# Designing an antibody against AmpR

The target is the HTH-type transcriptional activator AmpR from Enterobacteriaceae.

Target sequence: MSKRLPPLNALRVFDAAARHLSFTRAAEELFVTQAAVSHQIKSLEDFLGLKLFRRRNRSLLLTEEGQSYFLDIKEIFFAINRRDA

Starting antibody Fv, numbered sequentially along each chain: VH: QVQLQESGPGLVKPSETLSLTCTVSGGNIFVNKRSWIRQPPGKGLEWIGYILVGLGEVYNPSLKSRVTISVDTAKNQFSLNLNSVTAADTAVYYCARINSLILGPRRTAKIVDVWGQGTPVTVSS VL: DIVMTQSPLSLPVTPGEPASMSCRSSQSVVNSDGNTFLDWYLQKPGQSPQLLIYLVSIRFSGVSDRFSGSGSGTNFTLKISRVEAEDVGVYYCMQLFQTPYTFGPGTKVDIK

Predicted structure:
């Protein structure tokens, strides 16, 4: 059991939530409930020990850490695939 | 204020493993790419690789067969191991943070905004 | 790999005068959104490198407005409007568009 890896489902949920800046729209894209999205995001945040999202005037926003994590996830997957080619 | 400090032996014998540790203070190592960069004497800078904790590592292909970057989350540290060293591996070794920024719609940046002090390593018989 | 080159490799300067140096990338360092991942770093004698400019032309926090960056395509320029003694060191360009991230060989700036 790898306790050092984030849950893969939570990363996919995070990607959708970050793109939409809406747990409801992420849930619609992923064909799950908003409650399931919220639980996956909380699980990821608990694993990391930090917040990835915050609220401002009812809008959902990424924190500074959330922005960096979102950008870095995309790049690391491209870098791994390119090096394997 | 995030600060990075390298530690490790300054002298390594040829064919042995170079092992260095970077201690991170004032920040959470789970976020941002944690990187090693080196500089041979009188020469330029060479990027070694980075780790994104929990997701993976990316290495310079020139070193990929010999290099490992790892993390100890309990100590808030990340480390460099470079196997089978030769005189060509003599350099000052820096740990660094590569920070990714959103500046606006479709406007992003990547910067190496925090550098350690650097630690000289000599590979010599 | 993206090869970065710089010229001149050695740049003697007179205090109070302008200085200019160039950097070239072997291929584009622009992503699909139009972001040009080209940075400039200064390594003063006996120190770690420090960020001066990112995205070609954006000065990092605390960097003097005597420094300016410009460029397009694969050609980039760093200018110092009035050189001061504290500007002595080696200036590196770096691309962060794709791994391996690569630096130019540096331009060493010295007084006289």
């Amino acid at each position: 059991m790898s306790k050092r890896l984030p849950p893969l489902n939570a990363l996919r949920v995070f990607d959708a939530a970050a793109r939409h800046l809406s747990f409801t729209r992420a849930a619609e894209e992923l064909f799950v409930t908003q409650a399931a999205v919220s639980h996956q995001i909380k699980s990821l945040e608990d694993f990391l020990g930090l917040k990835l999202f915050r609220r401002r005037n009812r809008s959902l926003l990424l924190t500074e850490e959330g922005q960096s994590y979102f950008l870095d996830i995309k790049e690391i997957f491209f870098a791994i695939n390119r090096r394997d080619a | 204020q995030v600060q990075l400090q390298e530690s490790g032996p300054g002298l390594v014998k040829p064919s042995e493993t170079l092992s260095l540790t970077c201690t991170v203070s004032g920040g959470n190592i789970f976020v941002n790419k944690r990187s090693w960069i080196r500089q041979p004497p009188g020469k330029g800078l060479e990027w070694i690789g980075y780790i994104l904790v929990g997701l993976g590592e990316v290495y310079n292909p020139s070193l990929k067969s010999r290099v490992t970057i790892s993390v100890d989350t309990a100590k808030n540290q990340f480390s460099l191991n470079l196997n089978s060293v030769t005189a060509a591996d003599t350099a000052v070794y820096y740990c660094a943070r590569i920070n990714s920024l959103i500046l606006g719609p479709r406007r992003t940046a990547k910067i190496v905004d925090v550098w350690g002090q650097g630690t000289p390593v000599t590979v010599s018989s | 790999d993206i090869v970065m080159t710089q010229s001149p490799l050695s740049l003697p300067v007179t205090p109070g005068e302008p200085a200019s140096m160039s950097c070239r990338s072997s291929q584009s360092v622009v992503n699909s959104d139009g972001n040009t991942f080209l940075d400039w770093y200064l390594q003063k004698p006996g120190q770690s490198p420090q960020l001066l400019i990112y995205l070609v032309s954006i000065r990092f926090s605390g960097v003097s407005d005597r420094f300016s960056g410009s460029g397009s395509g694969t050609n980039f320029t760093l200018k110092i409007s009035r050189v001061e003694a504290e500007d002595v060191g080696v200036y590196y360009c770096m691309q962060l568009f794709q791994t391996p991230y690569t630096f130019g060989p540096g331009t060493k700036v010295d007084i006289k």

All structures and binding outcomes here are predicted, not measured.

## Variant 1

Problem: How does heavy Tyr50→Arg, in CDR-H2, compare with the starting design?

Solution: It scores about level, so the start remains the working design. Tyr50 rests against target Ile76, which arginine only grazes, and heavy Lys110 stops packing against target Glu75. The aromatic contact appears dispensable here.

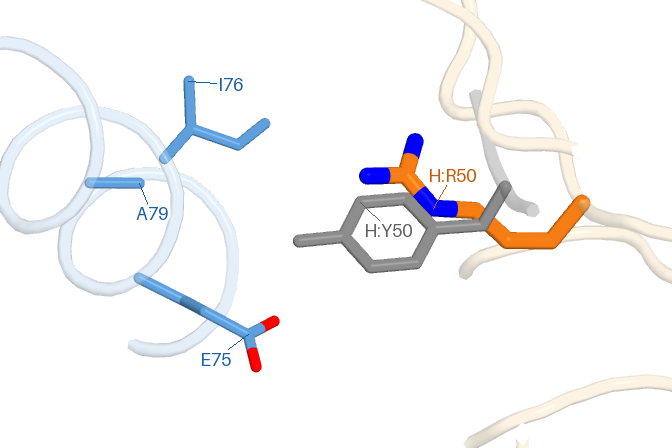
Heavy Tyr50→Arg near target Glu75, Ile76 and Ala79, with the old side chain gray, the new one orange and target residues blue. In every panel, a dashed line is a polar contact in that particular model; the discussion ignores those that don't recur across predictions.

## Variant 2

Problem: What does light Tyr101→Glu do in CDR-L3?

Solution: The variant scores on a par with the working design and is not kept. The tyrosine's hydrogen bond to target Glu75 disappears, and glutamate finds no lasting partner. Heavy Lys33 also loses its salt bridge to target Asp72. Neither link seems essential.

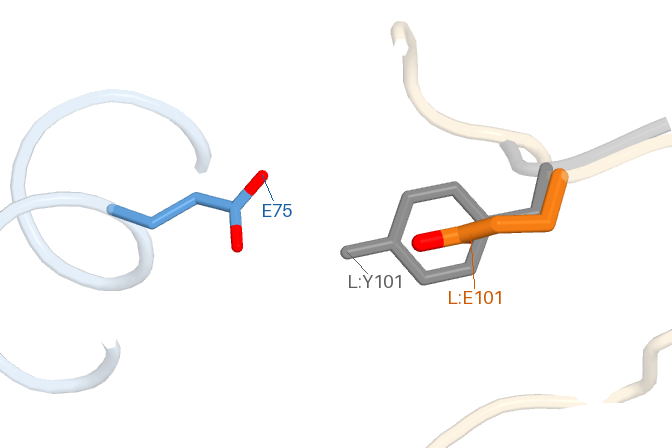
Light Tyr101→Glu beside target Glu75.

## Variant 3

Problem: How does heavy Phe30→Val + Ser100→Pro, in CDR-H1 and CDR-H3, fare?

Solution: It scores far below the working design and is dropped. Phe30 normally lies against target Phe47 and Leu48, while Ser100 touches target Leu71 and hydrogen-bonds to Asp72. The variant has no reliable predicted placement. Valine offers less hydrophobic surface, and proline cannot donate a hydrogen bond, so either could be responsible.

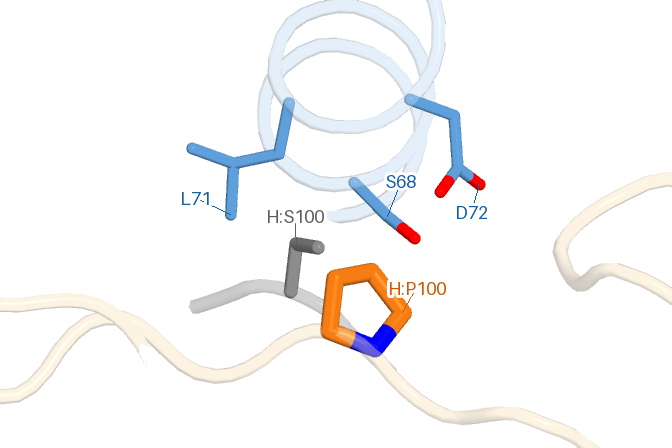
Heavy Ser100→Pro with target Ser68, Leu71 and Asp72.

## Variant 4

Problem: What follows from heavy Val31→His + Thr108→Phe, in CDR-H1 and CDR-H3?

Solution: This pair scores far below the working design and is set aside. Val31 fits against target Leu50 and Glu65, and Thr108 against target Leu71. With rings replacing both compact side chains, the docking becomes uncertain. Crowding is plausible, though at which position is unknown.

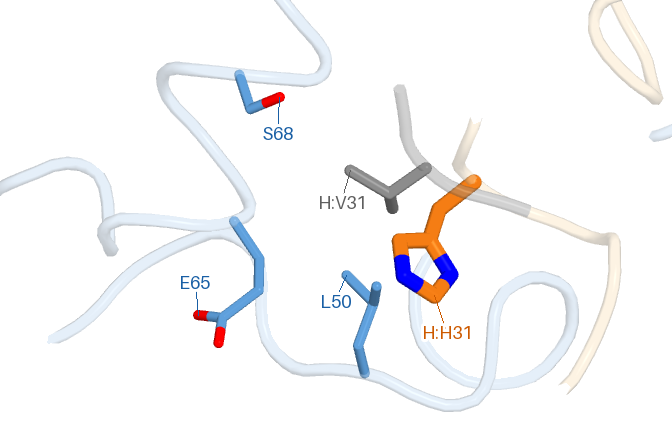
Heavy Val31→His with target Leu50, Glu65 and Ser68.

## Variant 5

Problem: Where does heavy Leu52→Asn + Leu101→Asp, in CDR-H2 and CDR-H3, leave the design?

Solution: The variant scores far below the working design, which stays. Leu52 packs against target Asp72 and Ile76, whereas Leu101 only brushes target Leu71. No convincing complex emerges after the change. Asparagine may cover Ile76 poorly, or aspartate may be unwelcome near an acidic helix; the pair cannot separate these explanations.

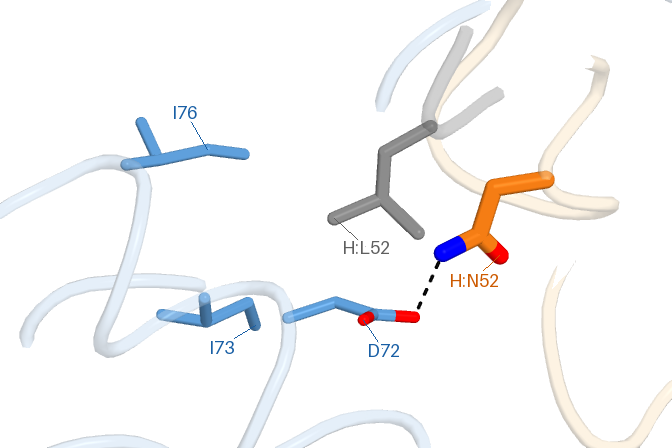
Heavy Leu52→Asn with target Asp72, Ile73 and Ile76.

## Variant 6

Problem: What is the effect of heavy Phe30→Pro + Leu55→Phe, in CDR-H1 and CDR-H2?

Solution: The pair scores below the working design and is discarded. The predicted placement becomes unreliable. Proline removes the ring that covers target Phe47 and Leu48, and it constrains the backbone. Phenylalanine may be too bulky where Leu55 nestles among target Pro6, Leu11, Tyr69 and Ile73. Either mutation could explain the drop.

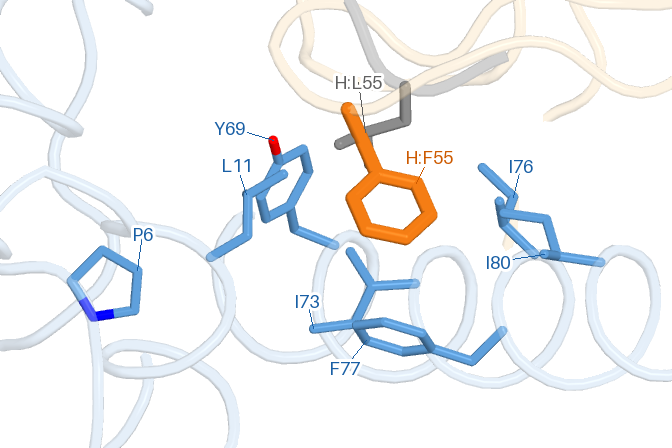
Heavy Leu55→Phe among target residues including Pro6, Leu11, Tyr69 and Ile73.

## Variant 7

Problem: How does heavy Gly104→Ser + Arg106→Lys, both in CDR-H3, perform?

Solution: It scores above the working design and takes its place. Neither position holds a steady target contact before or after, and heavy Lys33 loses its salt bridge to target Asp72, so contacts do not explain the gain. Serine might restrict the loop's flexibility, but neither mutation is tested alone.

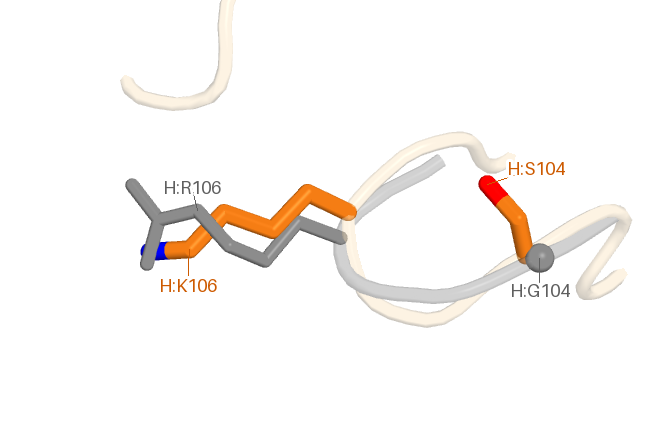
Heavy Gly104→Ser + Arg106→Lys, with no target residue close enough to draw.

## Variant 8

Problem: What happens with heavy Asn28→Gln in CDR-H1?

Solution: This single mutation scores far below the working design and is not kept. Both side chains lie against target Leu50, but only asparagine hydrogen-bonds to the backbone of target Leu48. Glutamine's extra methylene probably carries its amide out of position. New contacts from heavy Val31, Lys33 and Asn99 to target Tyr69, Asp72 and Ser68, respectively, do not compensate.

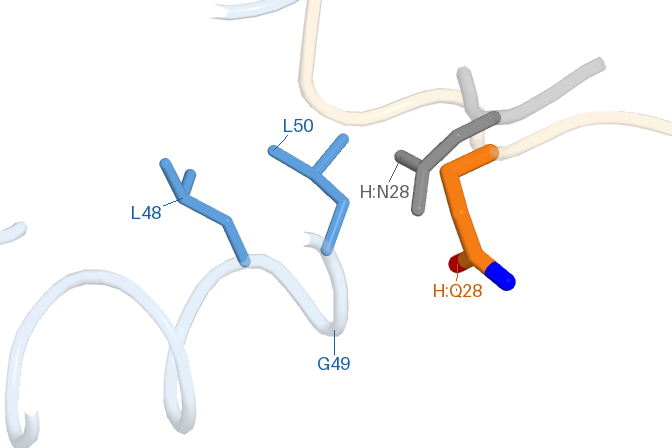
Heavy Asn28→Gln with target Leu48, Gly49 and Leu50.

## Variant 9

Problem: How does heavy Tyr50→Phe + Leu55→Ser, both in CDR-H2, compare?

Solution: It scores far below the working design and is dropped. Tyr50 by now only skims target Ile76, while Leu55 packs against target Pro6 and Tyr69. The variant cannot be placed with confidence. Small, polar serine would leave that hydrophobic patch uncovered, making it the likelier cause, although the loss of the tyrosine hydroxyl may contribute.

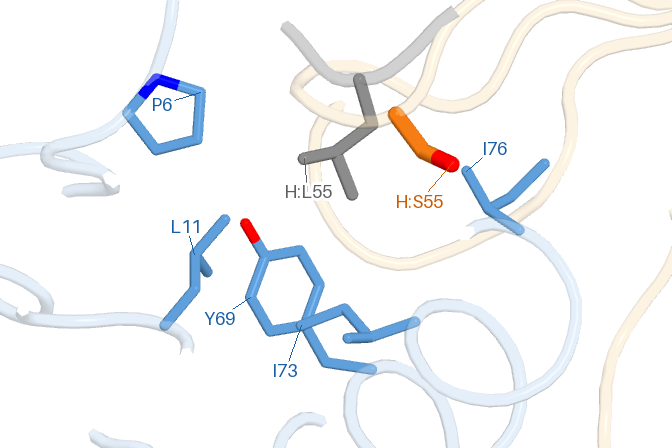
Heavy Leu55→Ser laid onto the earlier design's pose, with target Pro6, Leu11, Tyr69, Ile73 and Ile76.

## Variant 10

Problem: What comes of heavy Tyr50→Lys + Glu57→Asp, both in CDR-H2?

Solution: Together they score far below the working design, which is retained. Lys50 trades a faint touch on target Ile76 for a salt bridge to target Glu75. Heavy Lys33 regains target Asp72, and heavy Asn99 bonds to target Ser68. Position 57 has no steady partner with either acid. These contacts leave the decline unexplained.

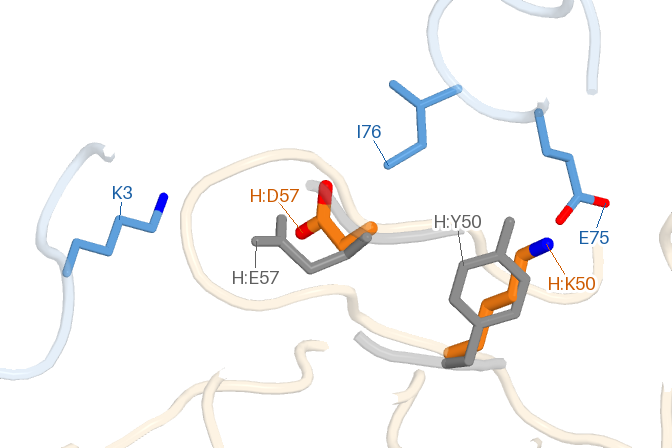
Heavy Tyr50→Lys + Glu57→Asp with target Lys3, Glu75 and Ile76.

## Variant 11

Problem: What does heavy Leu101→Lys do in CDR-H3?

Solution: Scoring above the working design, it is carried forward. Leucine only grazes target Leu71, and lysine just brushes Gln67 and Leu71, so direct contacts explain little. A positive charge may suit this edge of a target helix bearing Glu65, Asp72 and Glu75. That would fit the poor showing of the Asp101 pair in variant 5.

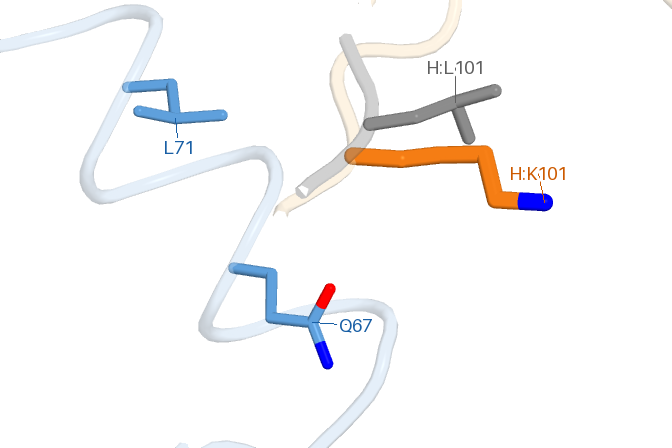
Heavy Leu101→Lys with target Gln67 and Leu71.

## Variant 12

Problem: How does heavy Leu55→Ile, in CDR-H2, fare?

Solution: It scores about even with the working design and is not adopted. Isoleucine keeps contact with target Pro6 and Ile76, giving up Tyr69 for Leu11 and Phe77. Heavy Tyr50 and Val58 now pack against target Ile76, and heavy Leu52 reaches target Ile73. The patch seems to accept either aliphatic shape.

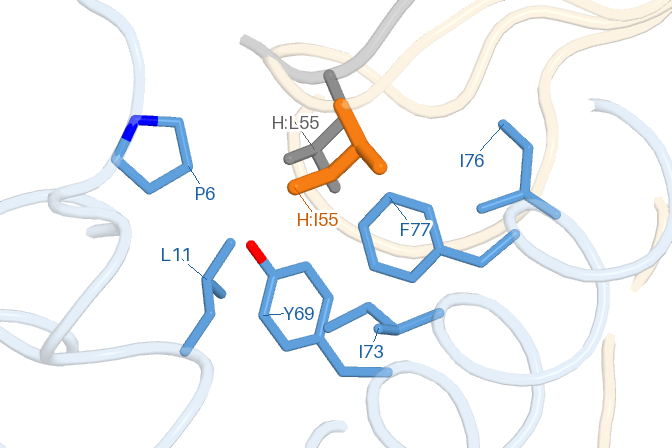
Heavy Leu55→Ile among target Pro6, Leu11, Tyr69, Ile73, Ile76 and Phe77.

## Variant 13

Problem: What is the effect of heavy Val112→Ile in CDR-H3?

Solution: The variant scores level with the working design, so valine stays. Neither residue makes lasting contact with the target, and one extra methyl group there appears to matter little.

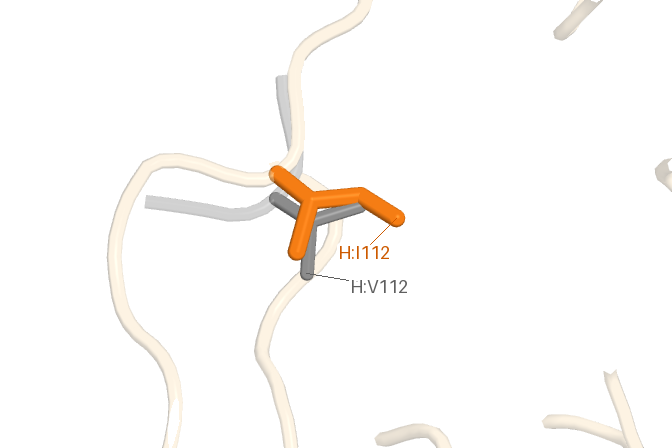
Heavy Val112→Ile, with no target residue close enough to draw.

## Variant 14

Problem: How does heavy Gly54→Asp, in CDR-H2, perform?

Solution: It scores far below the working design and is discarded. Gly54 skims target Arg4, Leu5 and Pro6; with aspartate, no dependable docking is predicted. Despite the nearby arginine, there may be no room for a charged side chain, or the antibody loop may need glycine's backbone freedom.

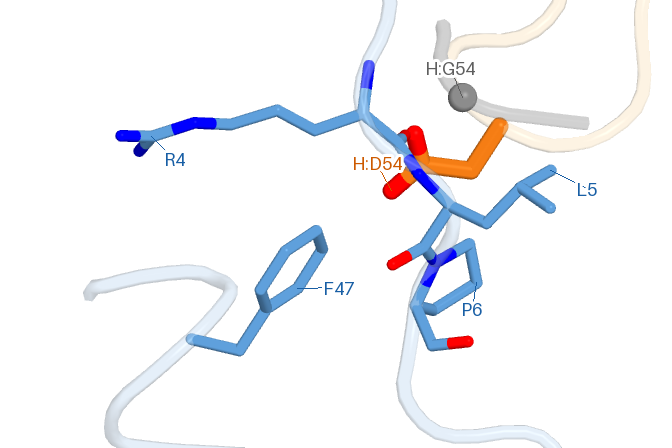
Heavy Gly54→Asp laid onto the earlier design's pose, with target Arg4, Leu5, Pro6 and Phe47.

## Variant 15

Problem: What follows from heavy Leu55→Ile + Gly56→Val, both in CDR-H2?

Solution: This pair scores above the working design and replaces it. Ile55 keeps target Pro6 and Ile76 and exchanges Tyr69 for Ile73. Val56 packs against target Ile76, where glycine makes no steady contact. Heavy Asn99 takes over from heavy Asn32 in bonding to target Ser68, and heavy Ile102 loses a backbone hydrogen bond to target Gln67. Since Ile55 alone changes little, the gain probably comes from valine's added hydrophobic cover, perhaps in concert with isoleucine.

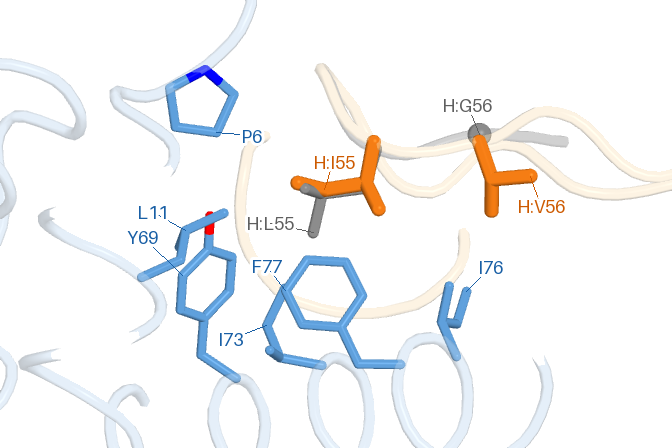
Heavy Leu55→Ile + Gly56→Val with target residues including Pro6, Tyr69, Ile73 and Ile76.

## Variant 16

Problem: What happens with heavy Ser100→Asn in CDR-H3?

Solution: It scores below the working design, so serine stays. Ser100 touches target Leu71 and hydrogen-bonds to Asp72 and, through backbone, to Ser68. Asparagine keeps all three partners and engages Ser68 more extensively, while heavy Asn32 and Lys33 recover their links to target Ser68 and Asp72. The contacts do not account for the drop, though a larger amide may be costly to bury here.

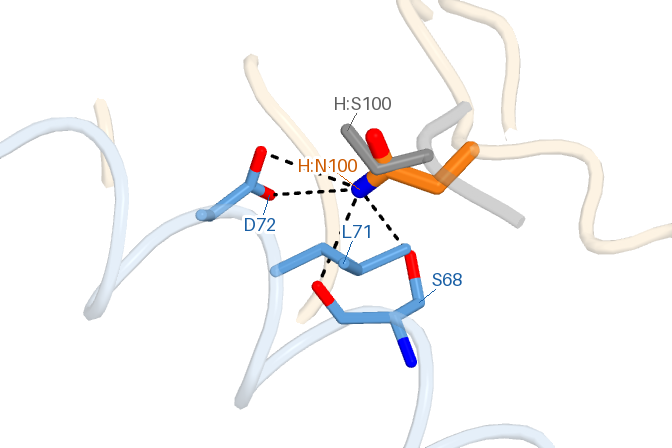
Heavy Ser100→Asn with target Ser68, Leu71 and Asp72.

## Variant 17

Problem: How does heavy Tyr50→Arg + Leu52→Thr, both in CDR-H2, compare?

Solution: The pair scores far below the working design and is not kept. Arg50 swaps a light touch on target Ile76 for a salt bridge to Glu75, and heavy Asn32 and Lys33 again reach target Ser68 and Asp72. However, Thr52 only grazes Asp72 and loses leucine's contact with Ile76, while heavy Ile55 leaves target Pro6. Arg50 alone is neutral in the starting design, so lost packing at position 52 is the likelier cause, although the background has since changed.

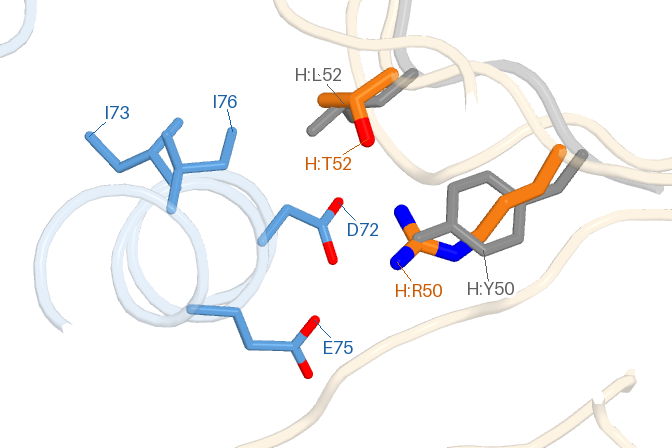
Heavy Tyr50→Arg + Leu52→Thr with target Asp72, Ile73, Glu75 and Ile76.

## The final design

Variant 15 is the overall best, scoring far above the start with a confidently predicted interface. It carries heavy Leu55→Ile + Gly56→Val + Leu101→Lys + Gly104→Ser + Arg106→Lys.

Final sequence: VH: QVQLQESGPGLVKPSETLSLTCTVSGGNIFVNKRSWIRQPPGKGLEWIGYILVGIVEVYNPSLKSRVTISVDTAKNQFSLNLNSVTAADTAVYYCARINSKILSPKRTAKIVDVWGQGTPVTVSS VL: DIVMTQSPLSLPVTPGEPASMSCRSSQSVVNSDGNTFLDWYLQKPGQSPQLLIYLVSIRFSGVSDRFSGSGSGTNFTLKISRVEAEDVGVYYCMQLFQTPYTFGPGTKVDIK

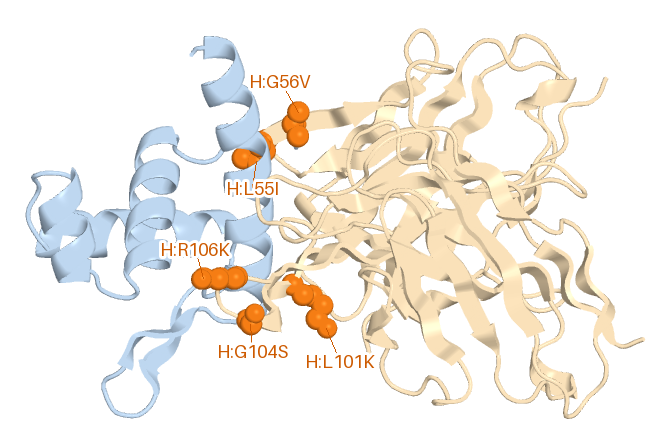
The final complex, with the target pale blue, the antibody pale orange and side chains that differ from the start as orange spheres.

## What AmpR wants from a binder

The heavy chain carries the modelled interface. The predictions favor medium-sized aliphatic side chains over target Pro6, Ile73 and Ile76, supplied by heavy Leu52, Ile55 and Val56, with glycine kept at 54. At a second patch, they favor heavy Asn28 bonding to the backbone of target Leu48 and the Phe30 ring covering target Phe47 and Leu48, although Phe30 is only ever changed in pairs.

Along the target helix, the favored design sets compact heavy Ser100 against Ser68, Leu71 and Asp72, with heavy Asn99 bonding to Ser68 and heavy Ile102 and Thr108 covering Leu71. Heavy Lys33 and Lys110 pair with target Glu75, and lysine is preferred to leucine at heavy 101. Near the target's N-terminus, heavy Glu57 pairs with Lys3.

The predictions argue against lengthening heavy Asn28, enlarging Ser100 or putting aspartate at 54. Paired mutations also caution against polar residues at heavy 52 and 55, rings at 31, 55 and 108, and proline at 30 and 100. Extra salt bridges and hydrogen bonds appear in several variants that score below the working design, so more polar contacts alone do not signal stronger predicted binding.